Nanobody mutations against a Nitrosopumilales cupin

A tyrosine set between a leucine and a pair of phenylalanines is the most distinctive residue of this site, a polar hydroxyl in an otherwise greasy stretch of strand. It belongs to our target, a cupin from Nitrosopumilales, of which the sequence here may be a single domain.

Target: MAAGVLVLQPGEEDTQEPHDSDEVYFIIQGNGFLKIKNKDYQISENTMYFVEKKAPHFFYGNSKELIVLYFFSGSDS

Starting nanobody (VHH): QVQLVESGGGSVQPGGSLRLSCVVSGYTDDNYLLGWFRQVPGKGLEWVSGIIRPNGGTYYADSVKGRFTISQDNAKNTVYLQMNSLKPEDTAMYYCAALRATRYPYDSSPYWGKGTQVTVSS

Structure prediction before any mutation:
């Protein structure tokens, strides 16, 4: 299992590519949106979001520093 | 390399207090979050609290806000979790962790301690 923290400043681009593992995001701080495929979800602090494997997704539109924990169950080597 | 050693767990009655310590050795500037997670056997891992560098901000899960306080002593390379007003639902194995910050969520494995048990029961 792999885990880490994503930090995105206002105006920074989240350039991640689709991933081979299912993933859970937990929002520590911030605002904005998470786009998953063709749908946008307004994010809230202390809320979890599930992203299925291979789904294109990215965070955007934050007006302050966005801090997100992430976890995934795939190979972490 | 990076090692994390927790201590301070134990058994207390509801309403009691405990202070957890996590001594970090081999520390580097690429550790972004230093903090605490907990796990009840058979349940998923839950984030509790953390200190985020470089700004040193402190953050808490809603379930512990107002009861727990995270702090650090840079001279001792130690992170503390002061736990007050403990409840039976706080019973868990508490892990200290060091997580790297990246722009890409799939970078690197975290460093984990071995855990310290906290039990809150009457």

The structures and binding outcomes that follow are all computed predictions, with nothing measured. Numbering runs sequentially along each chain and follows no antibody scheme. Every mutation is in the binder, which starts without a reliable placement on the target.

With P105S introduced in CDR3 in the first trial, predicted affinity falls. Serine should loosen a backbone that proline restrains, but neither version docks convincingly, so there are no contacts to explain the drop.

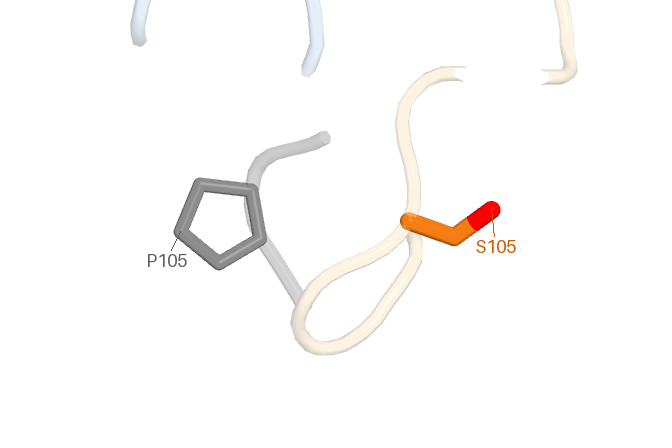
P105S, with the old binder laid onto the new pose, the old side chain gray and the new orange; target residues, blue in close-ups, are too distant to draw here. In every panel, a dashed line is a polar contact in that particular model; the text goes by what most predictions agree on, which may be fewer bonds.

Trial 2, L33R/R103S/Y106V, weakens predicted binding. It puts a charge on a hydrophobic CDR1 position and shortens two CDR3 side chains. The placement remains uncertain, the mutations cannot be separated, and the starting design stays.

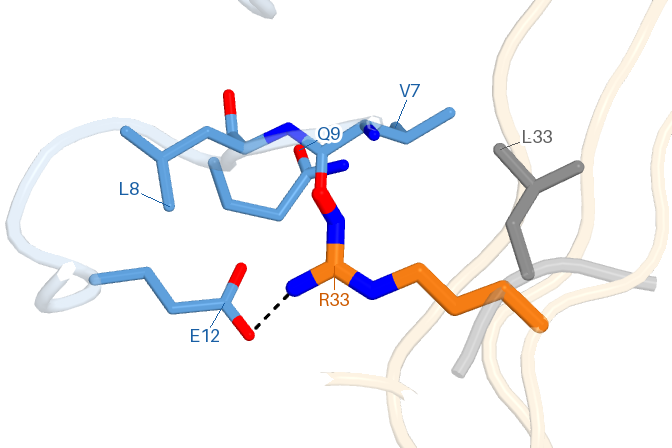
L33R near target V7, L8, Q9 and E12, with the old binder laid onto the new pose.

For R103K in trial 3, the prediction is enhanced binding. A credible complex appears, with K103 of CDR3 lying against target E12 and forming a salt bridge to it. Arginine carries the same charge, so the difference presumably lies in how the smaller lysine fits. This becomes the running best.

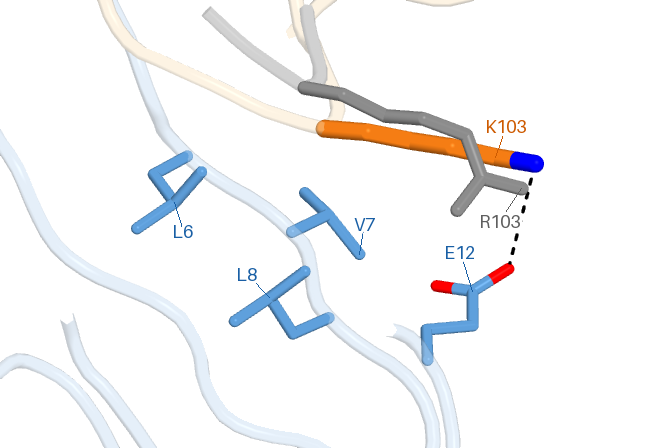
R103K with target L6, V7, L8 and E12.

In the Y59N/P110F variant of trial 4, modelled binding is weaker than in the running best. Y59 of CDR2 had rested on target I28, Q29 and I67, and P110 of CDR3 on target A3; now the docking is uncertain. Asparagine may cover too little surface, or phenylalanine may crowd its neighbours.

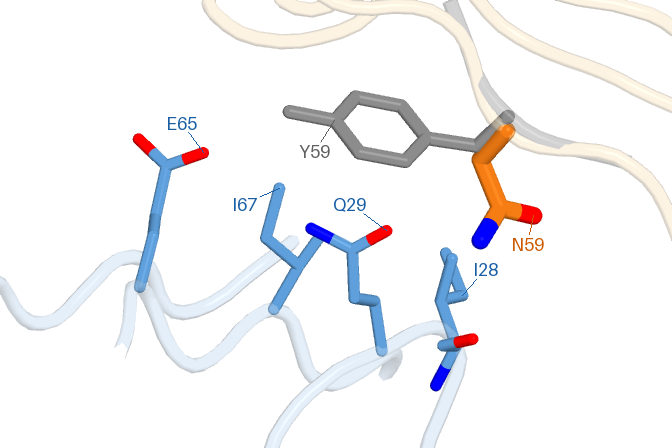
Y59N laid onto the earlier pose, beside target I28, Q29, E65 and I67.

Trial 5, K103F, is expected to make the binder far inferior to the running best. An uncharged ring cannot keep the salt bridge to target E12, and the complex loses its definition. This version of the loop seems to depend on the lysine.

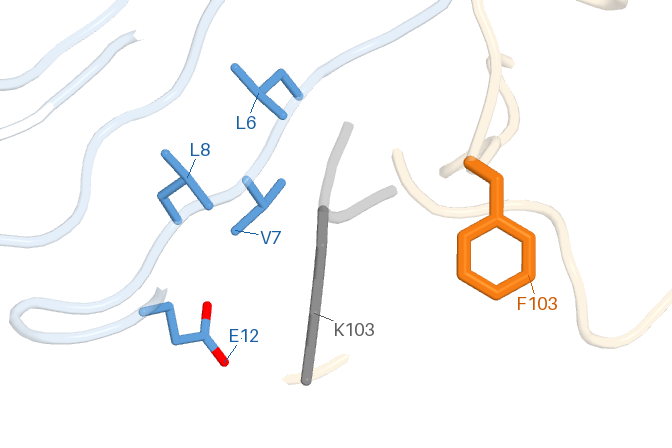
K103F laid onto the earlier pose, beside target L6, V7, L8 and E12.

With T102I in trial 6, predicted affinity falls steeply. T102 of CDR3 had paired its backbone with those of target V5 and V7, as neighbouring strands do, and the variant has no dependable placement. Isoleucine could make the same backbone bonds, so I suspect its bulk or the missing hydroxyl disturbs the loop.

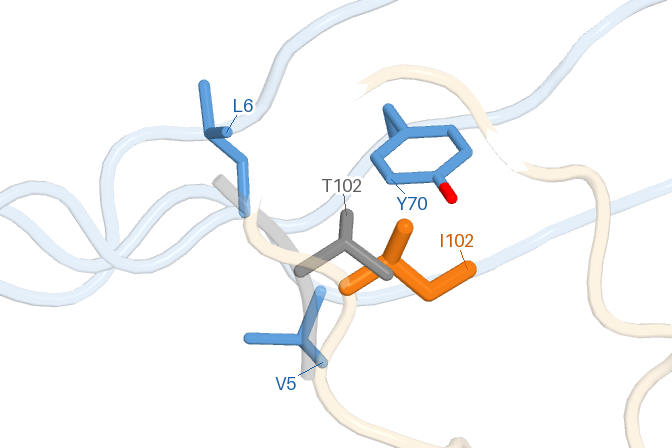
T102I with target V5, L6 and Y70.

Trial 7, Y106F, greatly weakens computed binding. Y106 of CDR3 only grazes target Y70 and F72, yet removing its hydroxyl leaves no convincing complex. Such faint contacts do not explain so large a loss.

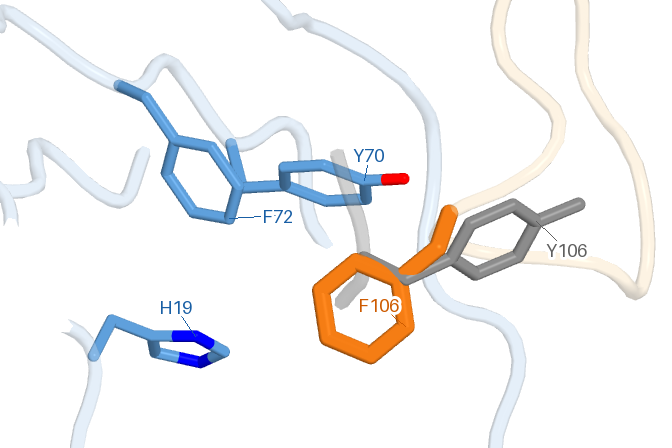
Y106F with target H19, Y70 and F72.

For P105V/Y106G/S109E in trial 8, the prediction is greatly enhanced binding. Where P105 lay against target Q16 and Y70, valine also reaches target L6 and F72. G106 trades the glancing ring contact for a hydrogen bond from its backbone to target Y70, and E109 bonds to the backbone of target M1, where serine had no lasting partner.

Binder A101 also settles onto target V5, while K103 loses its packing and salt bridge with target E12. The loop appears to exchange a charge pair for a closer hydrophobic fit, though no single mutation can take the credit. All three are carried forward with R103K.

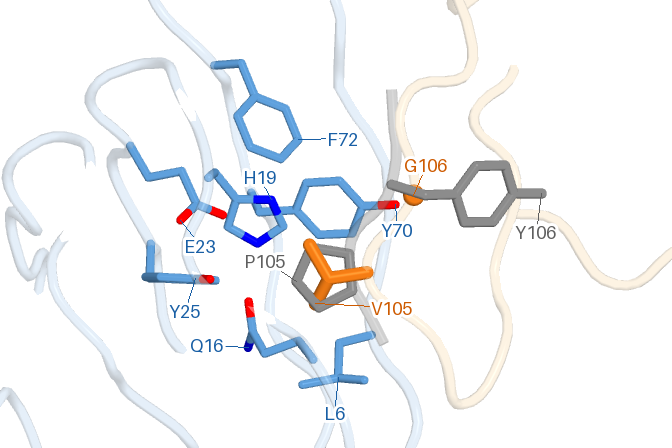
P105V/Y106G with target L6, Q16, H19, E23, Y25, Y70 and F72.

In the R100F/P110G variant of trial 9, modelled binding is weaker than in the running best. CDR3 position 100 keeps its backbone pairing with target V5, but glycine gives up the proline's contact with target A3. Binder Y32 picks up target V7, and binder L45 target M1 and F71. These gains apparently fail to compensate, as binder I52 and Y59 also leave target I67 and binder D62 loses its hydrogen bond to target N46.

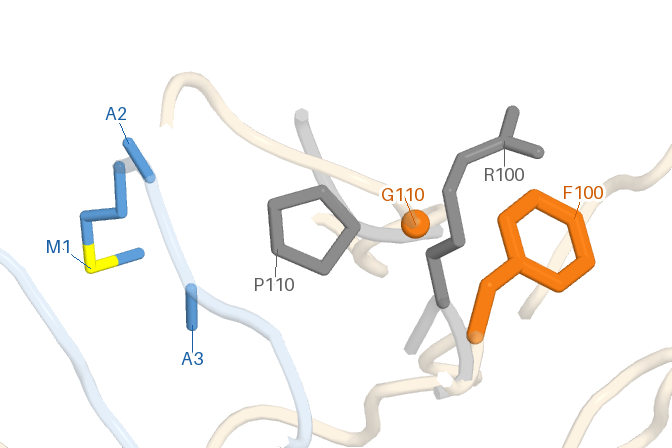
R100F/P110G with target M1, A2 and A3.

Trial 10, I52P/G106M, is expected to leave the binder far inferior to the running best. I52 of CDR2 had leaned on target I67, and G106 had bonded to target Y70; the variant cannot be placed reliably. Proline could distort CDR2, and methionine may not fit where glycine does.

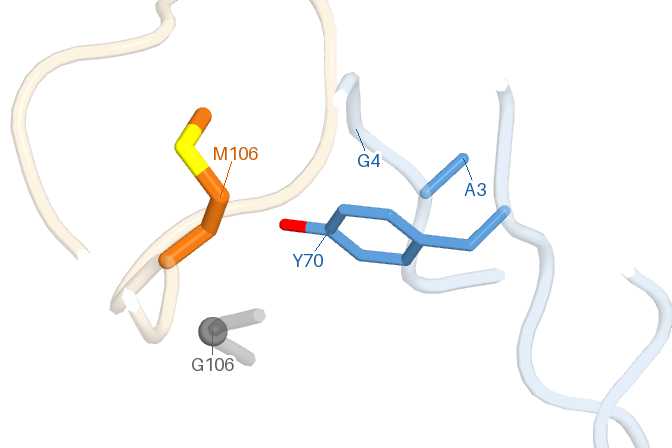
G106M laid onto the earlier pose, beside target A3, G4 and Y70.

With Y59S/T102L/S108W in trial 11, predicted affinity drops sharply. Serine removes the ring covering target I28, Q29 and I67. The other mutations enlarge residues whose backbones pair with the target, T102 with target V5 and V7 and S108 with target A3. No clear docking survives, and any of the three could be responsible.

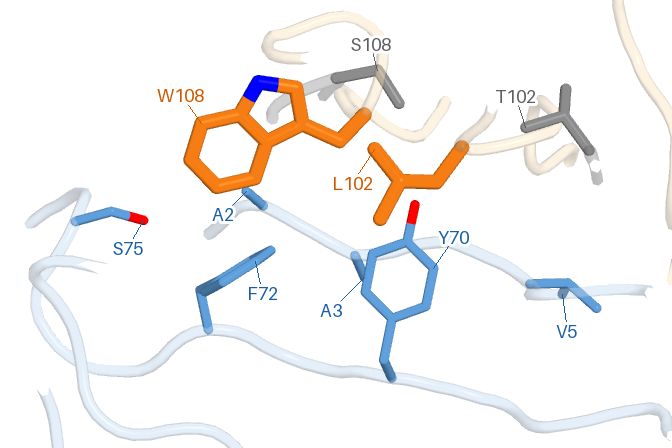
T102L/S108W laid onto the earlier pose, beside target A2, A3, V5, Y70, F72 and S75.

Trial 12, G106Q/P110T, greatly weakens computed binding. Glutamine loses the backbone bond to target Y70 and merely brushes target Q16 and H19. Threonine replaces packing on target A3 with a hydrogen bond to its backbone, and binder K103 regains its salt bridge to target E12. However, binder S108 unpairs from target A3, and binder D62 loses its bond to target N46. The new polar contacts seem a poor substitute for those backbone bonds.

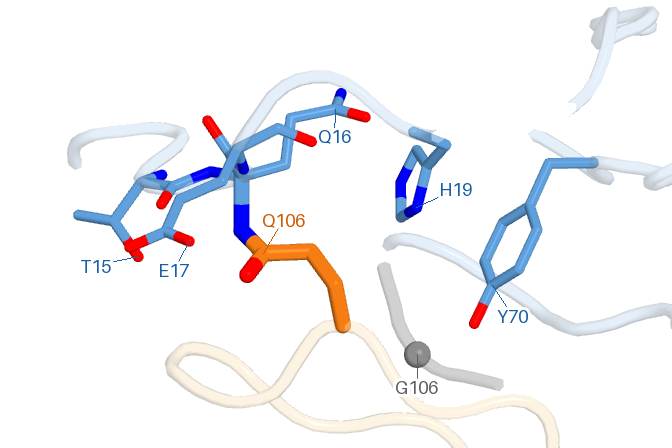
G106Q with target T15, Q16, E17, H19 and Y70.

For Y104H/E109A/P110D in trial 13, the prediction is reduced binding. Histidine skims target L6, T15 and Y70 as tyrosine did, and aspartate still sits on target A3, but alanine loses the bond to target M1 and only grazes target A3, G4 and Y70. The binder shifts, bringing its Y32 onto target V5, V7 and I67, while its W47, I52 and Y59 lose target I28, I67 and Q29 respectively. That shift may matter more than any local change.

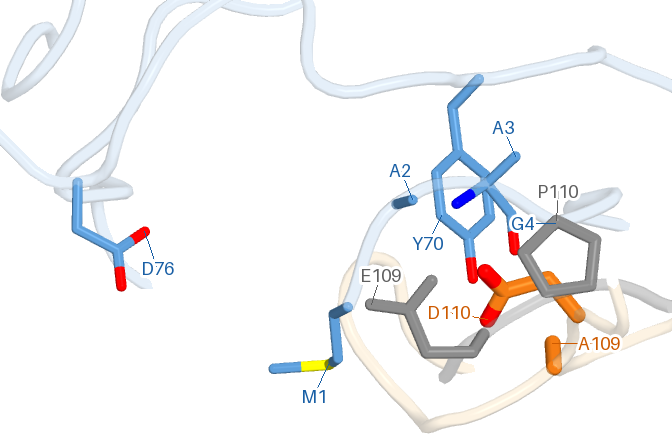
E109A/P110D with target M1, A2, A3, G4, Y70 and D76.

In the I52L/Y59E/R100M variant of trial 14, modelled binding is far weaker than in the running best. I52 and Y59 had shared target I67, and R100 had paired with target V5; now the placement is unresolved. A carboxylate facing target I28 and I67 is a plausible culprit, although it is not tested alone.

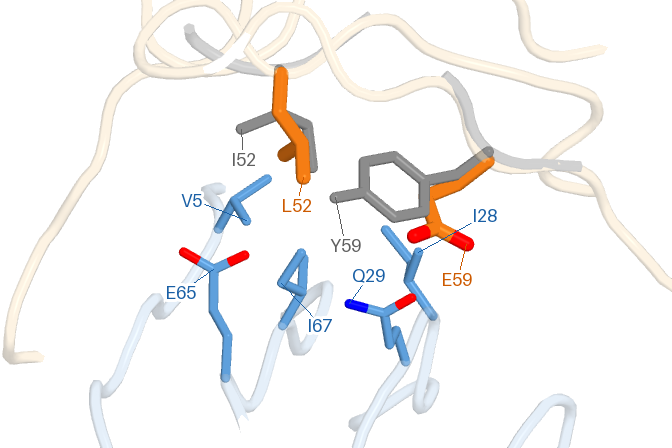
I52L/Y59E laid onto the earlier pose, beside target V5, I28, Q29, E65 and I67.

Trial 15, D29E/G56D, is expected to make the binder superior to the running best. Neither position, in CDR1 and CDR2 respectively, holds a steady contact before or after. Binder S108 gains a further hydrogen bond to the backbone of target A3, but the contacts do not show how these mutations bring that about. Both are carried forward.

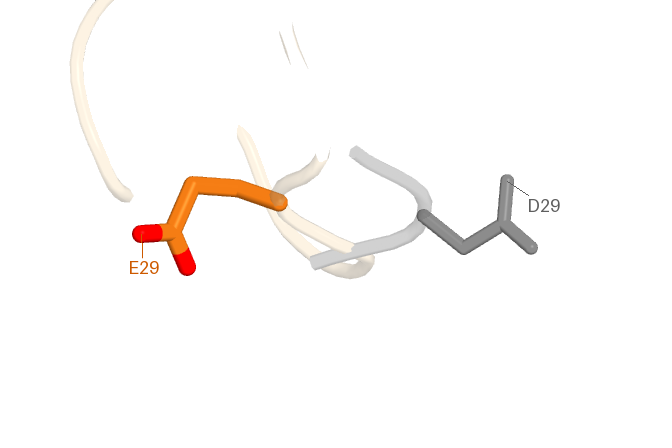
D29E, with the old binder laid onto the new pose and no target residue near enough to draw.

With Y59W in trial 16, predicted affinity falls a long way. The tyrosine's seat on target I28, Q29 and I67 gives way to an ill-defined complex. Being aromatic is evidently not enough: the indole may be too wide, or the hydroxyl may matter.

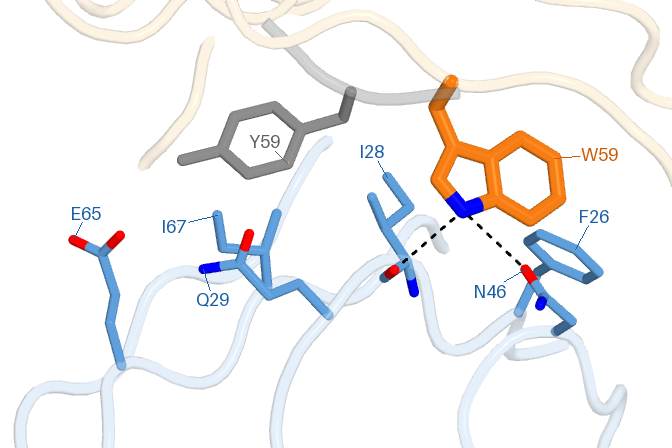
Y59W with target F26, I28, Q29, N46, E65 and I67.

Trial 17, R100F/Y104V/P110G, greatly weakens computed binding. F100 retains the backbone pairing with target V5, V104 brushes target L6 and Y70 but no longer T15, and G110 lets go of target A3. The binder shifts again, its Y32 meeting target V5 and V7 and its L45 target M1, while its W47, I52 and Y59 lose the same partners as in trial 13.

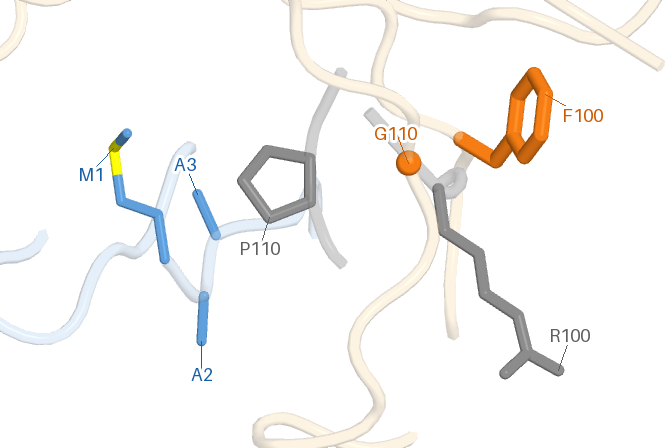
R100F/P110G with target M1, A2 and A3.

For R100F alone in trial 18, the prediction is greatly reduced binding. The backbone bond to target V5 persists, yet the gains at binder Y32 and L45 and the losses at W47, I52 and Y59 repeat those of trial 17. This mutation therefore suffices for that rearrangement, suggesting that arginine helps seat the binder indirectly. The milder loss in trial 9 comes with P110G and a different background.

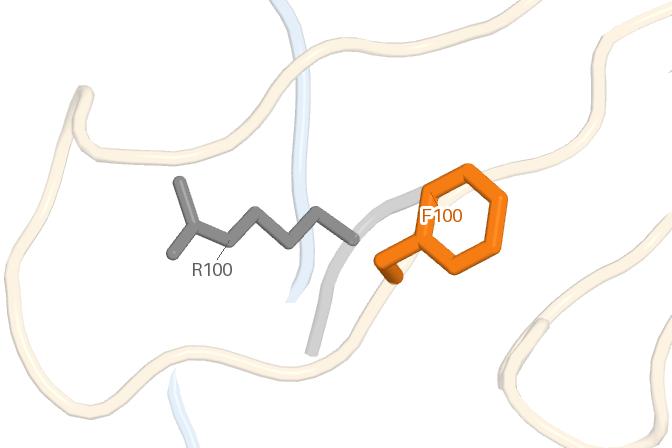
R100F, with no target residue near enough to draw.

The overall best design comes from trial 15 and carries D29E/G56D/R103K/P105V/Y106G/S109E. It is predicted to bind far better than the start, with moderate confidence in the interface.

Final nanobody: QVQLVESGGGSVQPGGSLRLSCVVSGYTEDNYLLGWFRQVPGKGLEWVSGIIRPNDGTYYADSVKGRFTISQDNAKNTVYLQMNSLKPEDTAMYYCAALRATKYVGDSEPYWGKGTQVTVSS

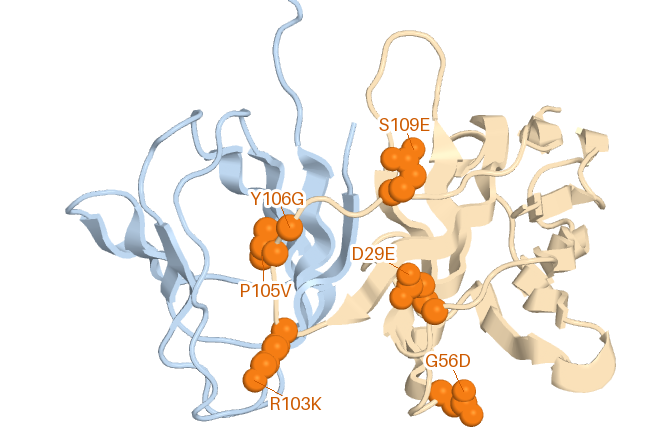
The final complex, with the target pale blue, the binder pale orange and side chains that differ from the start as orange spheres.

The predictions favor a binder that lays CDR3 along the target's first strand, pairing the backbones of its R100, T102 and S108 with the stretch holding target A3, V5 and V7. Side chains matter even here, with arginine preferred to phenylalanine at 100 and threonine to isoleucine at 102. Around target L6, Y70 and F72, the favored combination is a compact hydrophobic valine at binder 105 and glycine at 106, which arrive together with E109. Binder L33, L99 and A101 cover target V5, and binder P110 rests on target A3.

The predictions also favor preserving a second, largely hydrophobic patch, where framework F37 and W47 cover target F26, I28, L69 and F71, and binder I52 and Y59 share target I67, with binder D62 bonding to target N46. Tyrosine is best left at 59, and lysine at 103, although its salt bridge becomes dispensable. They argue against adding bulk at binder T102 and, less certainly, at G106 and S108, and against gaining contacts through binder Y32 or L45 at the expense of this second patch.